Binder design against an Xre-like antitoxin, one replacement at a time

The target is an antitoxin Xre-like helix-turn-helix domain-containing protein from Idiomarinaceae: MSYALSVNPIVFKERNNAYTLNDDQVAVSRFKRILEEWGVQPALWANILVGISIQTIEAPEQKLDQRLTPDQRERLFLVASYDDALKALFLQEQHRREWIQNKHQSLDGYSPLDILTCGSLLAMDELNDYLQRIIRS

The binder is a 94-residue minibinder, and this starting design is the first reference: SKKVRKEIMELAKEKAKKILEKLGLEIDEEKLEENPDEVYDKAKEIIEKGEDEEKAIKEFLEEMPDGDSNSLYILARKMLELVRQEKDYVENNN

Predicted complex (target, then binder):
Amino acid sequence: MSYALSVNPIVFKERNNAYTLNDDQVAVSRFKRILEEWGVQPALWANILVGISIQTIEAPEQKLDQRLTPDQRERLFLVASYDDALKALFLQEQHRREWIQNKHQSLDGYSPLDILTCGSLLAMDELNDYLQRIIRS
Amino acid sequence: SKKVRKEIMELAKEKAKKILEKLGLEIDEEKLEENPDEVYDKAKEIIEKGEDEEKAIKEFLEEMPDGDSNSLYILARKMLELVRQEKDYVENNN
């Protein structure tokens, strides 16, 4: 089995080095709004954005005082990607909320929320690939 | 042409069914077959006018008696995609 490199290391490093603290604060604010729209309880937010406290996620403009790690930024990018994908698939917010929270046979009986909260960035990336394949089918 | 229109409508229905299956949603076959010409015409209008696609489709579906159908929404989105692709092809190939 061959492995194809999907990430250009130079581009990745340059992109992450360009993020300011303010950019990170805005991205965390977007993350919070998305999770609120999905009906995800705050107790679970730190399971998705690993390494940032719930209190900081609730008020990033006031409490986030260090730049995010590349892992944390990737998690924020993936959540934004799910939001975009779900809006392309479901007109109504309630249906997007239900899809995120409900168990699906197509996901081996897990919910998207189970996948998001398990702590694995790889699992989050696999869910993104799944949604992108659906949109492009 | 009438042949291309028919091909787009049938392909949009097939793609919508596959998406609904992958999402684990029930397929409303009646909705997919009820007004495909109307959906195609709306999709073409949206593309030709350069409208905001999400907003325009939402408004179109709100005017319909049961416009909250996921099957109909996904059909409309696939119709837009295929109409856009056909327009781009024609403009690039004379």

Nothing here was measured: the structures are computed models, and the effect of each replacement is inferred from how a structure prediction model scores the interface.

Step 1. Problem: What happens when two polar binder residues, K22 in helix 1 and N70 in helix 5, are replaced together, as K22M and N70P? Solution: The pair is predicted to improve binding, and it becomes the new reference. K22 packs on target I134, while its backbone hydrogen-bonds to S106 and Y130; M22 keeps all of this. N70 packs on target F90 and H95 and hydrogen-bonds to H95; P70 keeps the packing but loses that bond. Elsewhere, binder I19 gains packing on S137, and K78 loses a hydrogen bond to the backbone of I135. An uncharged side chain probably suits oily I134 better than lysine does, but the two replacements are not separated here.

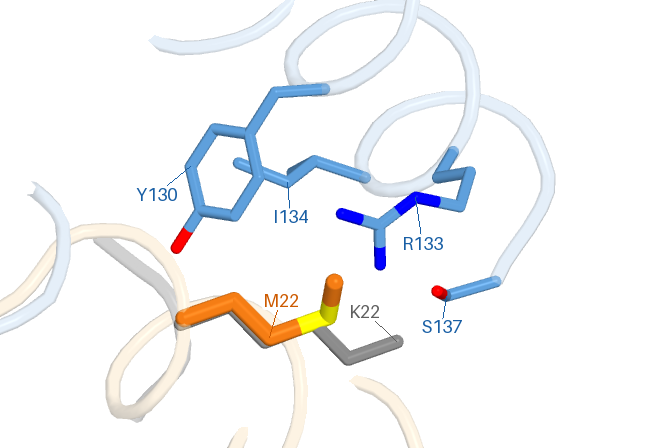
K22M on the binder, old side chain in gray and new one in orange, with target residues Y130, R133, I134 and S137 in blue. Each close-up shows one of several predicted models, with close polar atoms joined by dashes; the text counts only contacts that most of the models share.

Step 2. Problem: Can the leucine at position 23, in binder helix 1, be trimmed to the smaller valine, L23V? Solution: This replacement is predicted to impair binding, so the reference stays as it is. L23 packs on target L89, F90, W99 and I134, and its backbone hydrogen-bonds to W99. With valine, the model no longer places the residue dependably, so no new contacts can be read. The likely reason is size: valine has less oily surface to offer four hydrophobic neighbors.

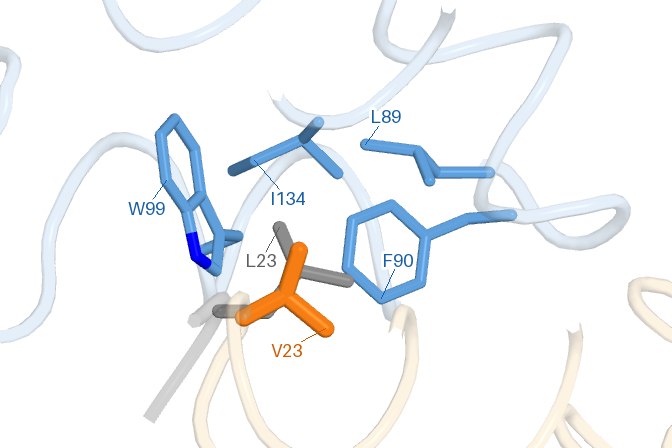
L23V on the binder, with target residues L89, F90, W99 and I134.

Step 3. Problem: How does the design respond to a flexible side chain in helix 1 and a small one in helix 5, L23M together with Y73V? Solution: The double replacement ranks lower than the reference, which is kept. L23 has the four hydrophobic partners described above. Y73 packs on target L89, F90 and L91, and its side chain hydrogen-bonds to the backbone of K87. Neither M23 nor V73 is given a trustworthy position. Valine lacks tyrosine's ring and hydroxyl, which may account for part of the drop, but the share belonging to each position is unknown.

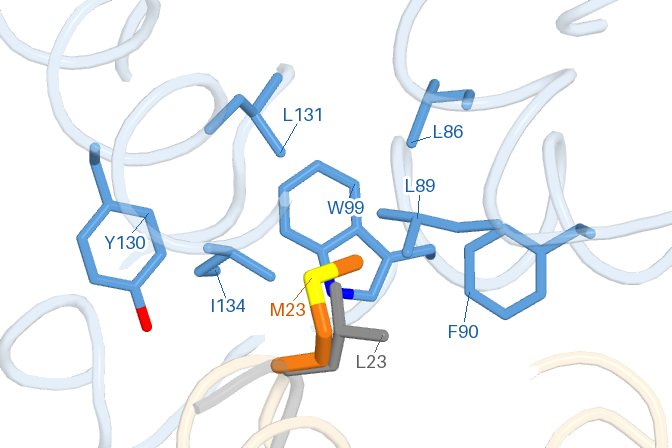
L23M on the binder, with target residues L86, L89, F90, W99, Y130, L131 and I134.

Step 4. Problem: Does the tyrosine in binder helix 5 need its hydroxyl, or will the bare ring do, as in Y73F? Solution: Y73F outperforms the reference in silico and replaces it. The hydrogen bond from Y73 to the backbone of target K87 disappears, while F73 still packs on L89, F90 and L91. Binder L61 also gains packing on L91. It seems that the aromatic ring matters more here than the hydroxyl, plausibly because the surrounding target side chains are hydrophobic.

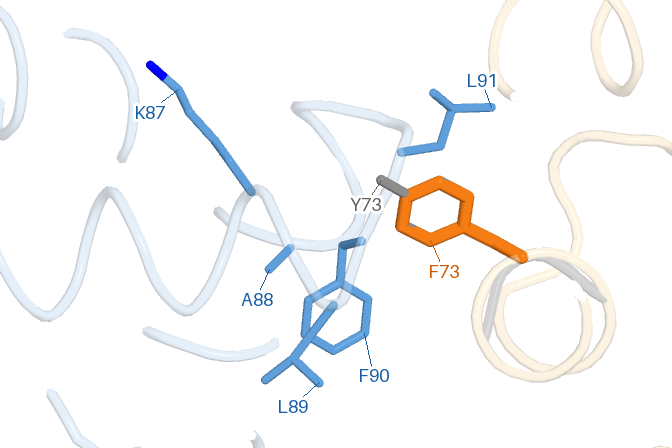
Y73F on the binder, with target residues K87, A88, L89, F90 and L91.

Step 5. Problem: What if position 23 in helix 1 receives a large aromatic residue, L23Y? Solution: Computed binding goes down sharply, and the reference does not change. Leucine's packing on target L89, F90, W99 and I134, and its backbone bond to W99, can no longer be counted on, because the model finds no reliable placement for Y23. Tyrosine is much bulkier than leucine and carries a polar hydroxyl, so it is probably a poor fit among these neighbors. Together with the valine result, this suggests that the site is sensitive to size in both directions.

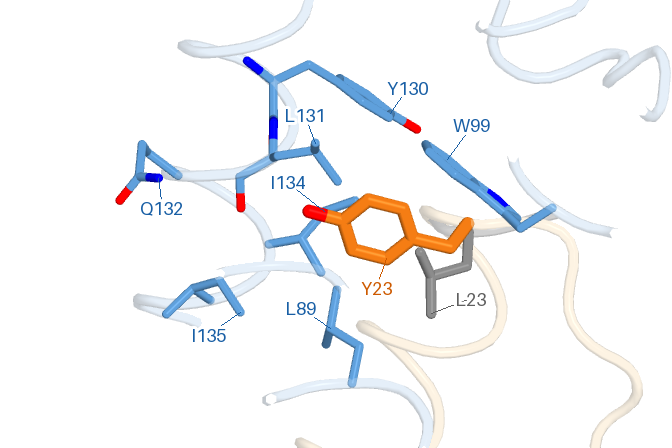
L23Y on the binder, laid onto the earlier design's pose, with target residues L89, W99, Y130, L131, Q132, I134 and I135.

Step 6. Problem: How do three replacements fare together when two of them put charge in place of leucine: L23E in helix 1, L25K in the loop after it, and R77H in helix 5? Solution: The trio is predicted to be very harmful, and the reference stands. In the reference, L23 fills its hydrophobic site, L25 packs on target F90, and R77 packs on A88. None of the three new residues gets a pose worth interpreting. A negative charge among L89, F90, W99 and I134 is an obvious suspect, since charged groups are costly to bury against oily ones, but the trial cannot divide the blame.

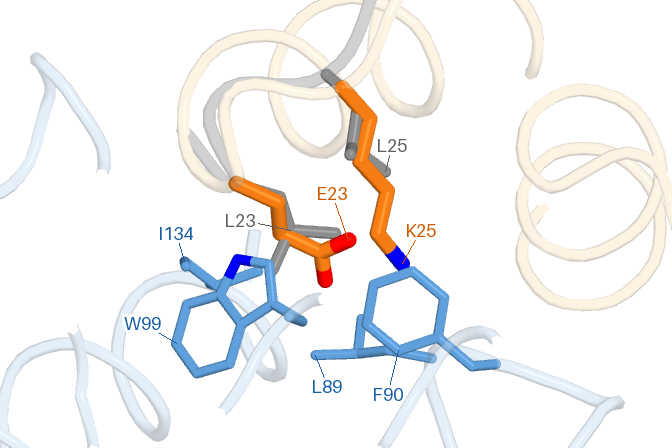
L23E and L25K on the binder, laid onto the earlier design's pose, with target residues L89, F90, W99 and I134.

Step 7. Problem: Isoleucine has the same number of atoms as leucine but branches differently; what does L23I do alongside R77E, which reverses a charge in helix 5? Solution: The combination ranks far lower, so nothing is carried forward. L23's contacts are those already described, and R77 packs on target A88. The model is unsure where either I23 or E77 sits. Shape as well as size may matter at position 23, although R77E could be responsible for some or all of the loss.

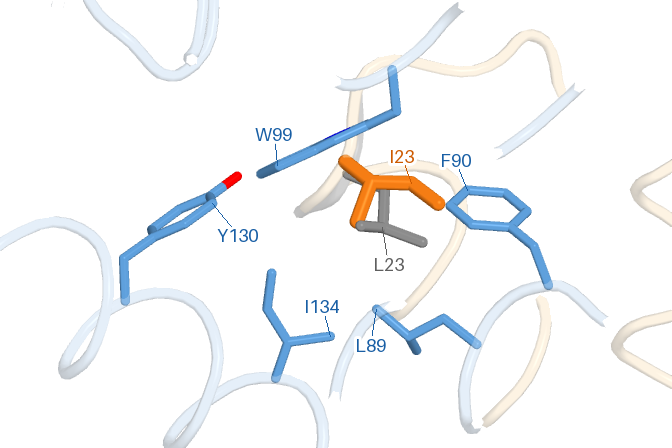
L23I on the binder, with target residues L89, F90, W99, Y130 and I134.

Step 8. Problem: Does the negative charge on D68, in the loop before binder helix 5, make a difference, or can it be neutralized with D68N? Solution: The replacement is predicted to be harmless but no gain, and the reference keeps its aspartate. D68 packs on target Q92, and N68 does the same. Asparagine is close to aspartate in size and lacks its charge, so the charge itself seems to count for little here.

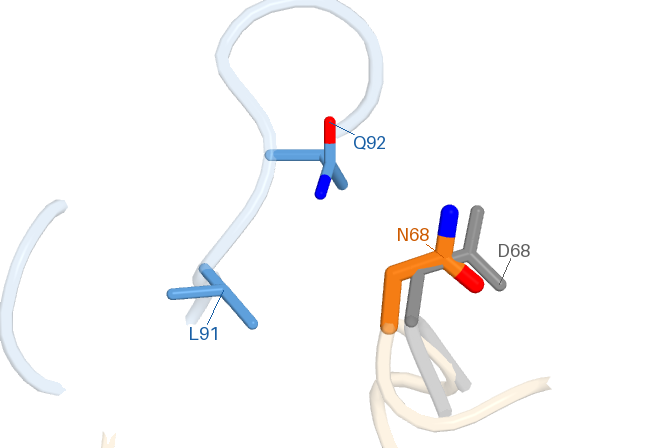
D68N on the binder, with target residues L91 and Q92.

Step 9. Problem: What if the same loop position has no side chain at all, D68G? Solution: D68G is predicted to be helpful and becomes the reference. The packing of D68 on target Q92 goes, and the backbone of G68 now hydrogen-bonds to H95. As removing only the charge changed nothing, the benefit more likely comes from glycine's small size and flexibility, which may let the loop backbone make this bond.

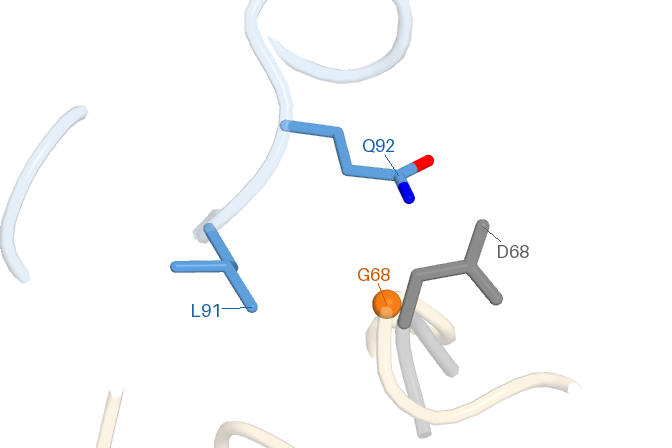
D68G on the binder, with target residues L91 and Q92.

Step 10. Problem: How does the interface take M22R in helix 1 along with F73L and K78R in helix 5? Solution: This set underperforms badly in silico, and the reference is retained. M22 packs on target R133 and I134, with a backbone hydrogen bond to Y130. F73 packs on A88, L89, F90 and L91, and the side chain of K78 hydrogen-bonds to the backbone of S137. All three replacements are left without a settled position. Arginine at 22 would bring a positive charge close to target R133, which may repel it, but losing the ring at 73 could matter just as much.

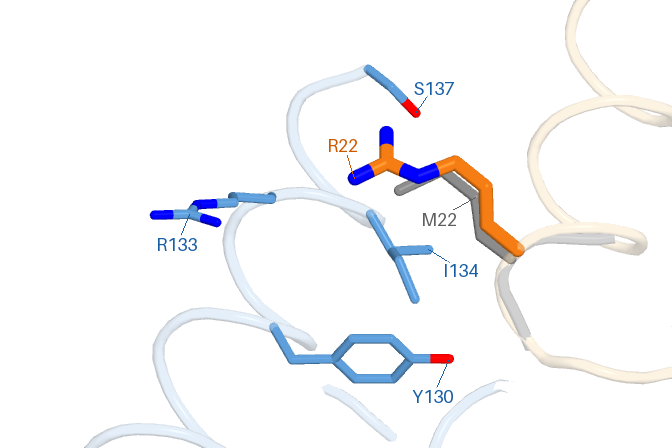
M22R on the binder, with target residues Y130, R133, I134 and S137.

Step 11. Problem: Can the leucine at loop position 25 give way to a small polar residue, L25S? Solution: Predicted binding is about the same, and the reference keeps L25. Leucine packs on target F90, whereas S25 only grazes it. The near-neutral result suggests that this one hydrophobic contact contributes little to the predicted interface.

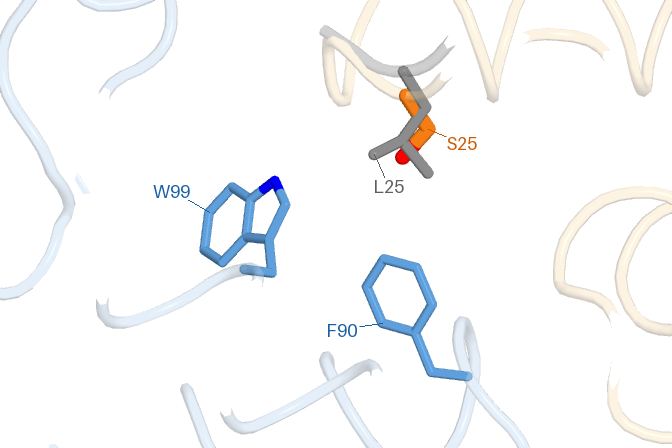
L25S on the binder, with target residues F90 and W99.

Step 12. Problem: Position 73 in helix 5 holds a phenylalanine; would a hydrophobic residue without a ring, F73I, serve as well? Solution: F73I is predicted to impair binding severely, and it is not kept. F73 packs on target A88, L89, F90 and L91, but the model cannot place I73 with any assurance. This is a single replacement, so the loss belongs to position 73. Being hydrophobic is apparently not enough there, and the flat aromatic ring shared by tyrosine and phenylalanine looks important.

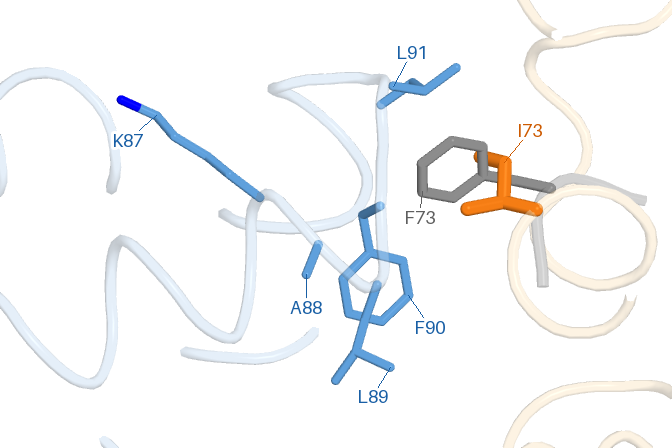
F73I on the binder, with target residues K87, A88, L89, F90 and L91.

Step 13. Problem: What follows from enlarging the loop residue with L25F while trimming a helix 5 residue with I74V? Solution: The pair ranks far below the reference, which remains in place. The contacts do not explain why. F25 packs on target F90 just as L25 does, V74 touches L89 as lightly as I74 does, and binder K18 even gains packing on S137. The cause stays open, as does the question of which replacement is at fault.

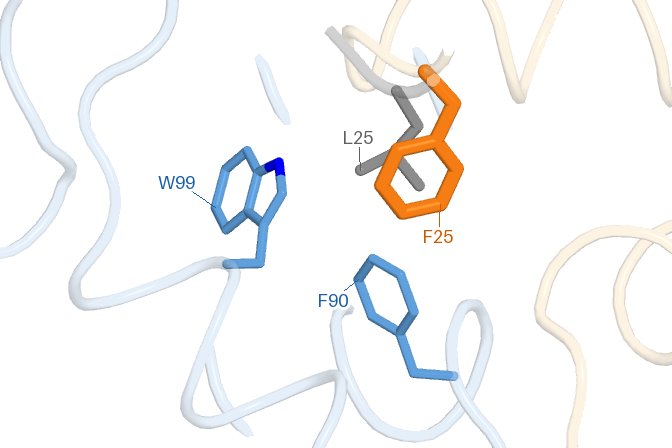
L25F on the binder, with target residues F90 and W99.

Step 14. Problem: Can larger side chains add contact around helices 4 and 5, using E62L, G68E and I74M together? Solution: Computed binding drops steeply, and the reference is unchanged. On paper, contacts are gained: L62 packs on target L91, where E62 had no steady partner; E68 packs on L91 and Q92 and hydrogen-bonds to Q92; M74 packs on L89, which I74 only brushes. Against that, the backbone bond from G68 to H95 is lost, and binder L23 no longer packs on F90. Those losses may matter more than the gains, but the three replacements cannot be told apart.

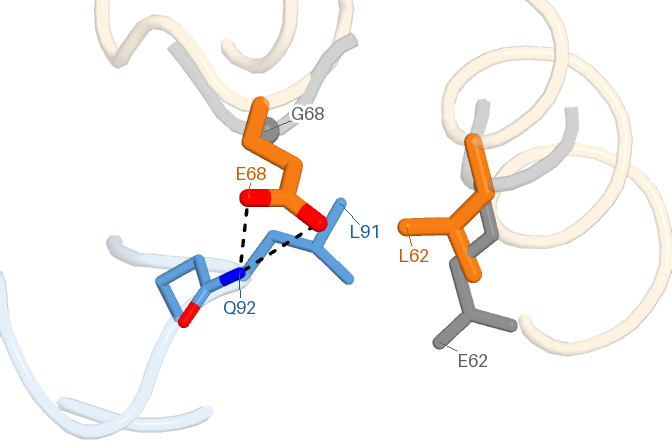
E62L and G68E on the binder, with target residues L91 and Q92.

Step 15. Problem: Does an acidic residue at position 70 in helix 5, P70D, change the picture beside target H95? Solution: It makes essentially no predicted difference, and the reference keeps its proline. P70 packs on target F90 and H95. D70 keeps both contacts and adds a hydrogen bond to H95. That extra polar contact evidently earns little in the prediction, perhaps because the packing is already in place without it.

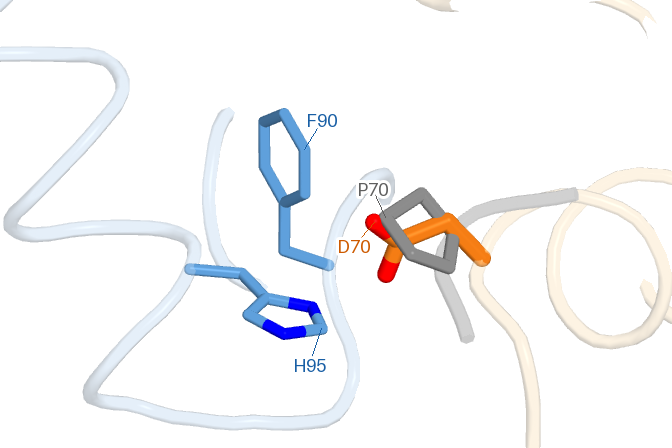
P70D on the binder, with target residues F90 and H95.

Step 16. Problem: What is the joint effect of I19A in helix 1 with K58E and F60Y in helix 4? Solution: The three together are predicted to improve binding, and they become the reference. I19 packs on target I134 and S137, while A19 barely reaches I134. E58 packs on L91 as K58 did, and position 60 has no steady target contact before or after. Elsewhere, binder K15 gains packing on S137 and a side-chain hydrogen bond to its backbone, and M22 gains packing on Y130. The smaller alanine may leave K15 more room at S137, but no single replacement can be credited.

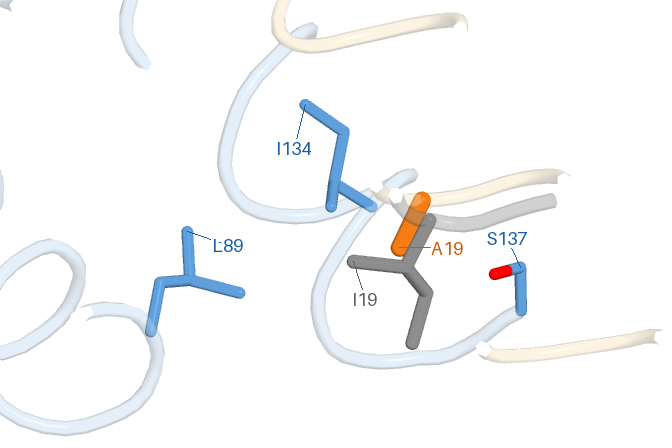
I19A on the binder, with target residues L89, I134 and S137.

The design from step 16 is the overall best, and it is predicted to rank far above the starting design: SKKVRKEIMELAKEKAKKALEMLGLEIDEEKLEENPDEVYDKAKEIIEKGEDEEKAIEEYLEEMPDGGSPSLFILARKMLELVRQEKDYVENNN

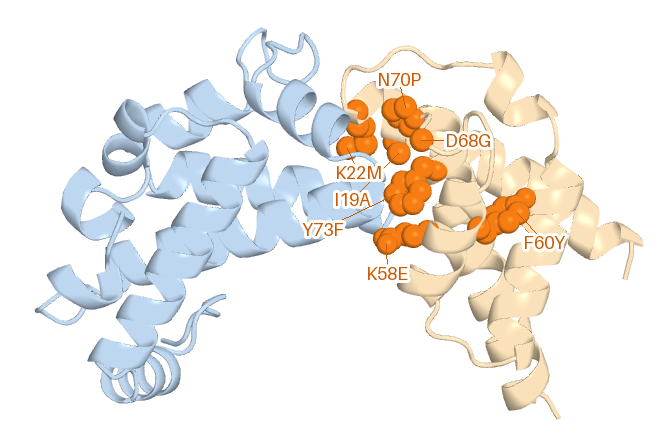
The whole final complex, with the target in pale blue, the binder in pale orange, and the side chains that differ from the start as orange spheres.

What does this target want from a binder? The predictions favor two hydrophobic anchors. At position 23, in helix 1, leucine sits among target L89, F90, W99 and I134. Valine and tyrosine each lower the ranking on their own, and methionine, glutamate and isoleucine appear only in combinations that also fall. At position 73, in helix 5, the neighbors are A88, L89, F90 and L91, and an aromatic ring is favored: phenylalanine ranks above tyrosine, and isoleucine is strongly disfavored.

Around these anchors, smaller or simpler often suffices. Glycine is the best residue tried at 68, where its backbone bonds to H95; aspartate and asparagine rank lower and about equal, and glutamate appears only in a failing trio. Position 70 accepts proline or aspartate equally well beside F90 and H95. Position 25 tolerates leucine or serine. Methionine at 22 is a reasonable choice near I134, though it arrived together with N70P, and arginine there was tried only in a poor combination. The benefit of A19, E58 and Y60 is known only for the three together.

K15 and K78 are worth keeping, as their side chains hydrogen-bond to the target's backbone near its end, though K15 was never varied and K78 only in company. The main things to avoid are changing L23, removing the ring at 73, and assuming that more contacts mean a better prediction: step 14 adds several and still falls far behind.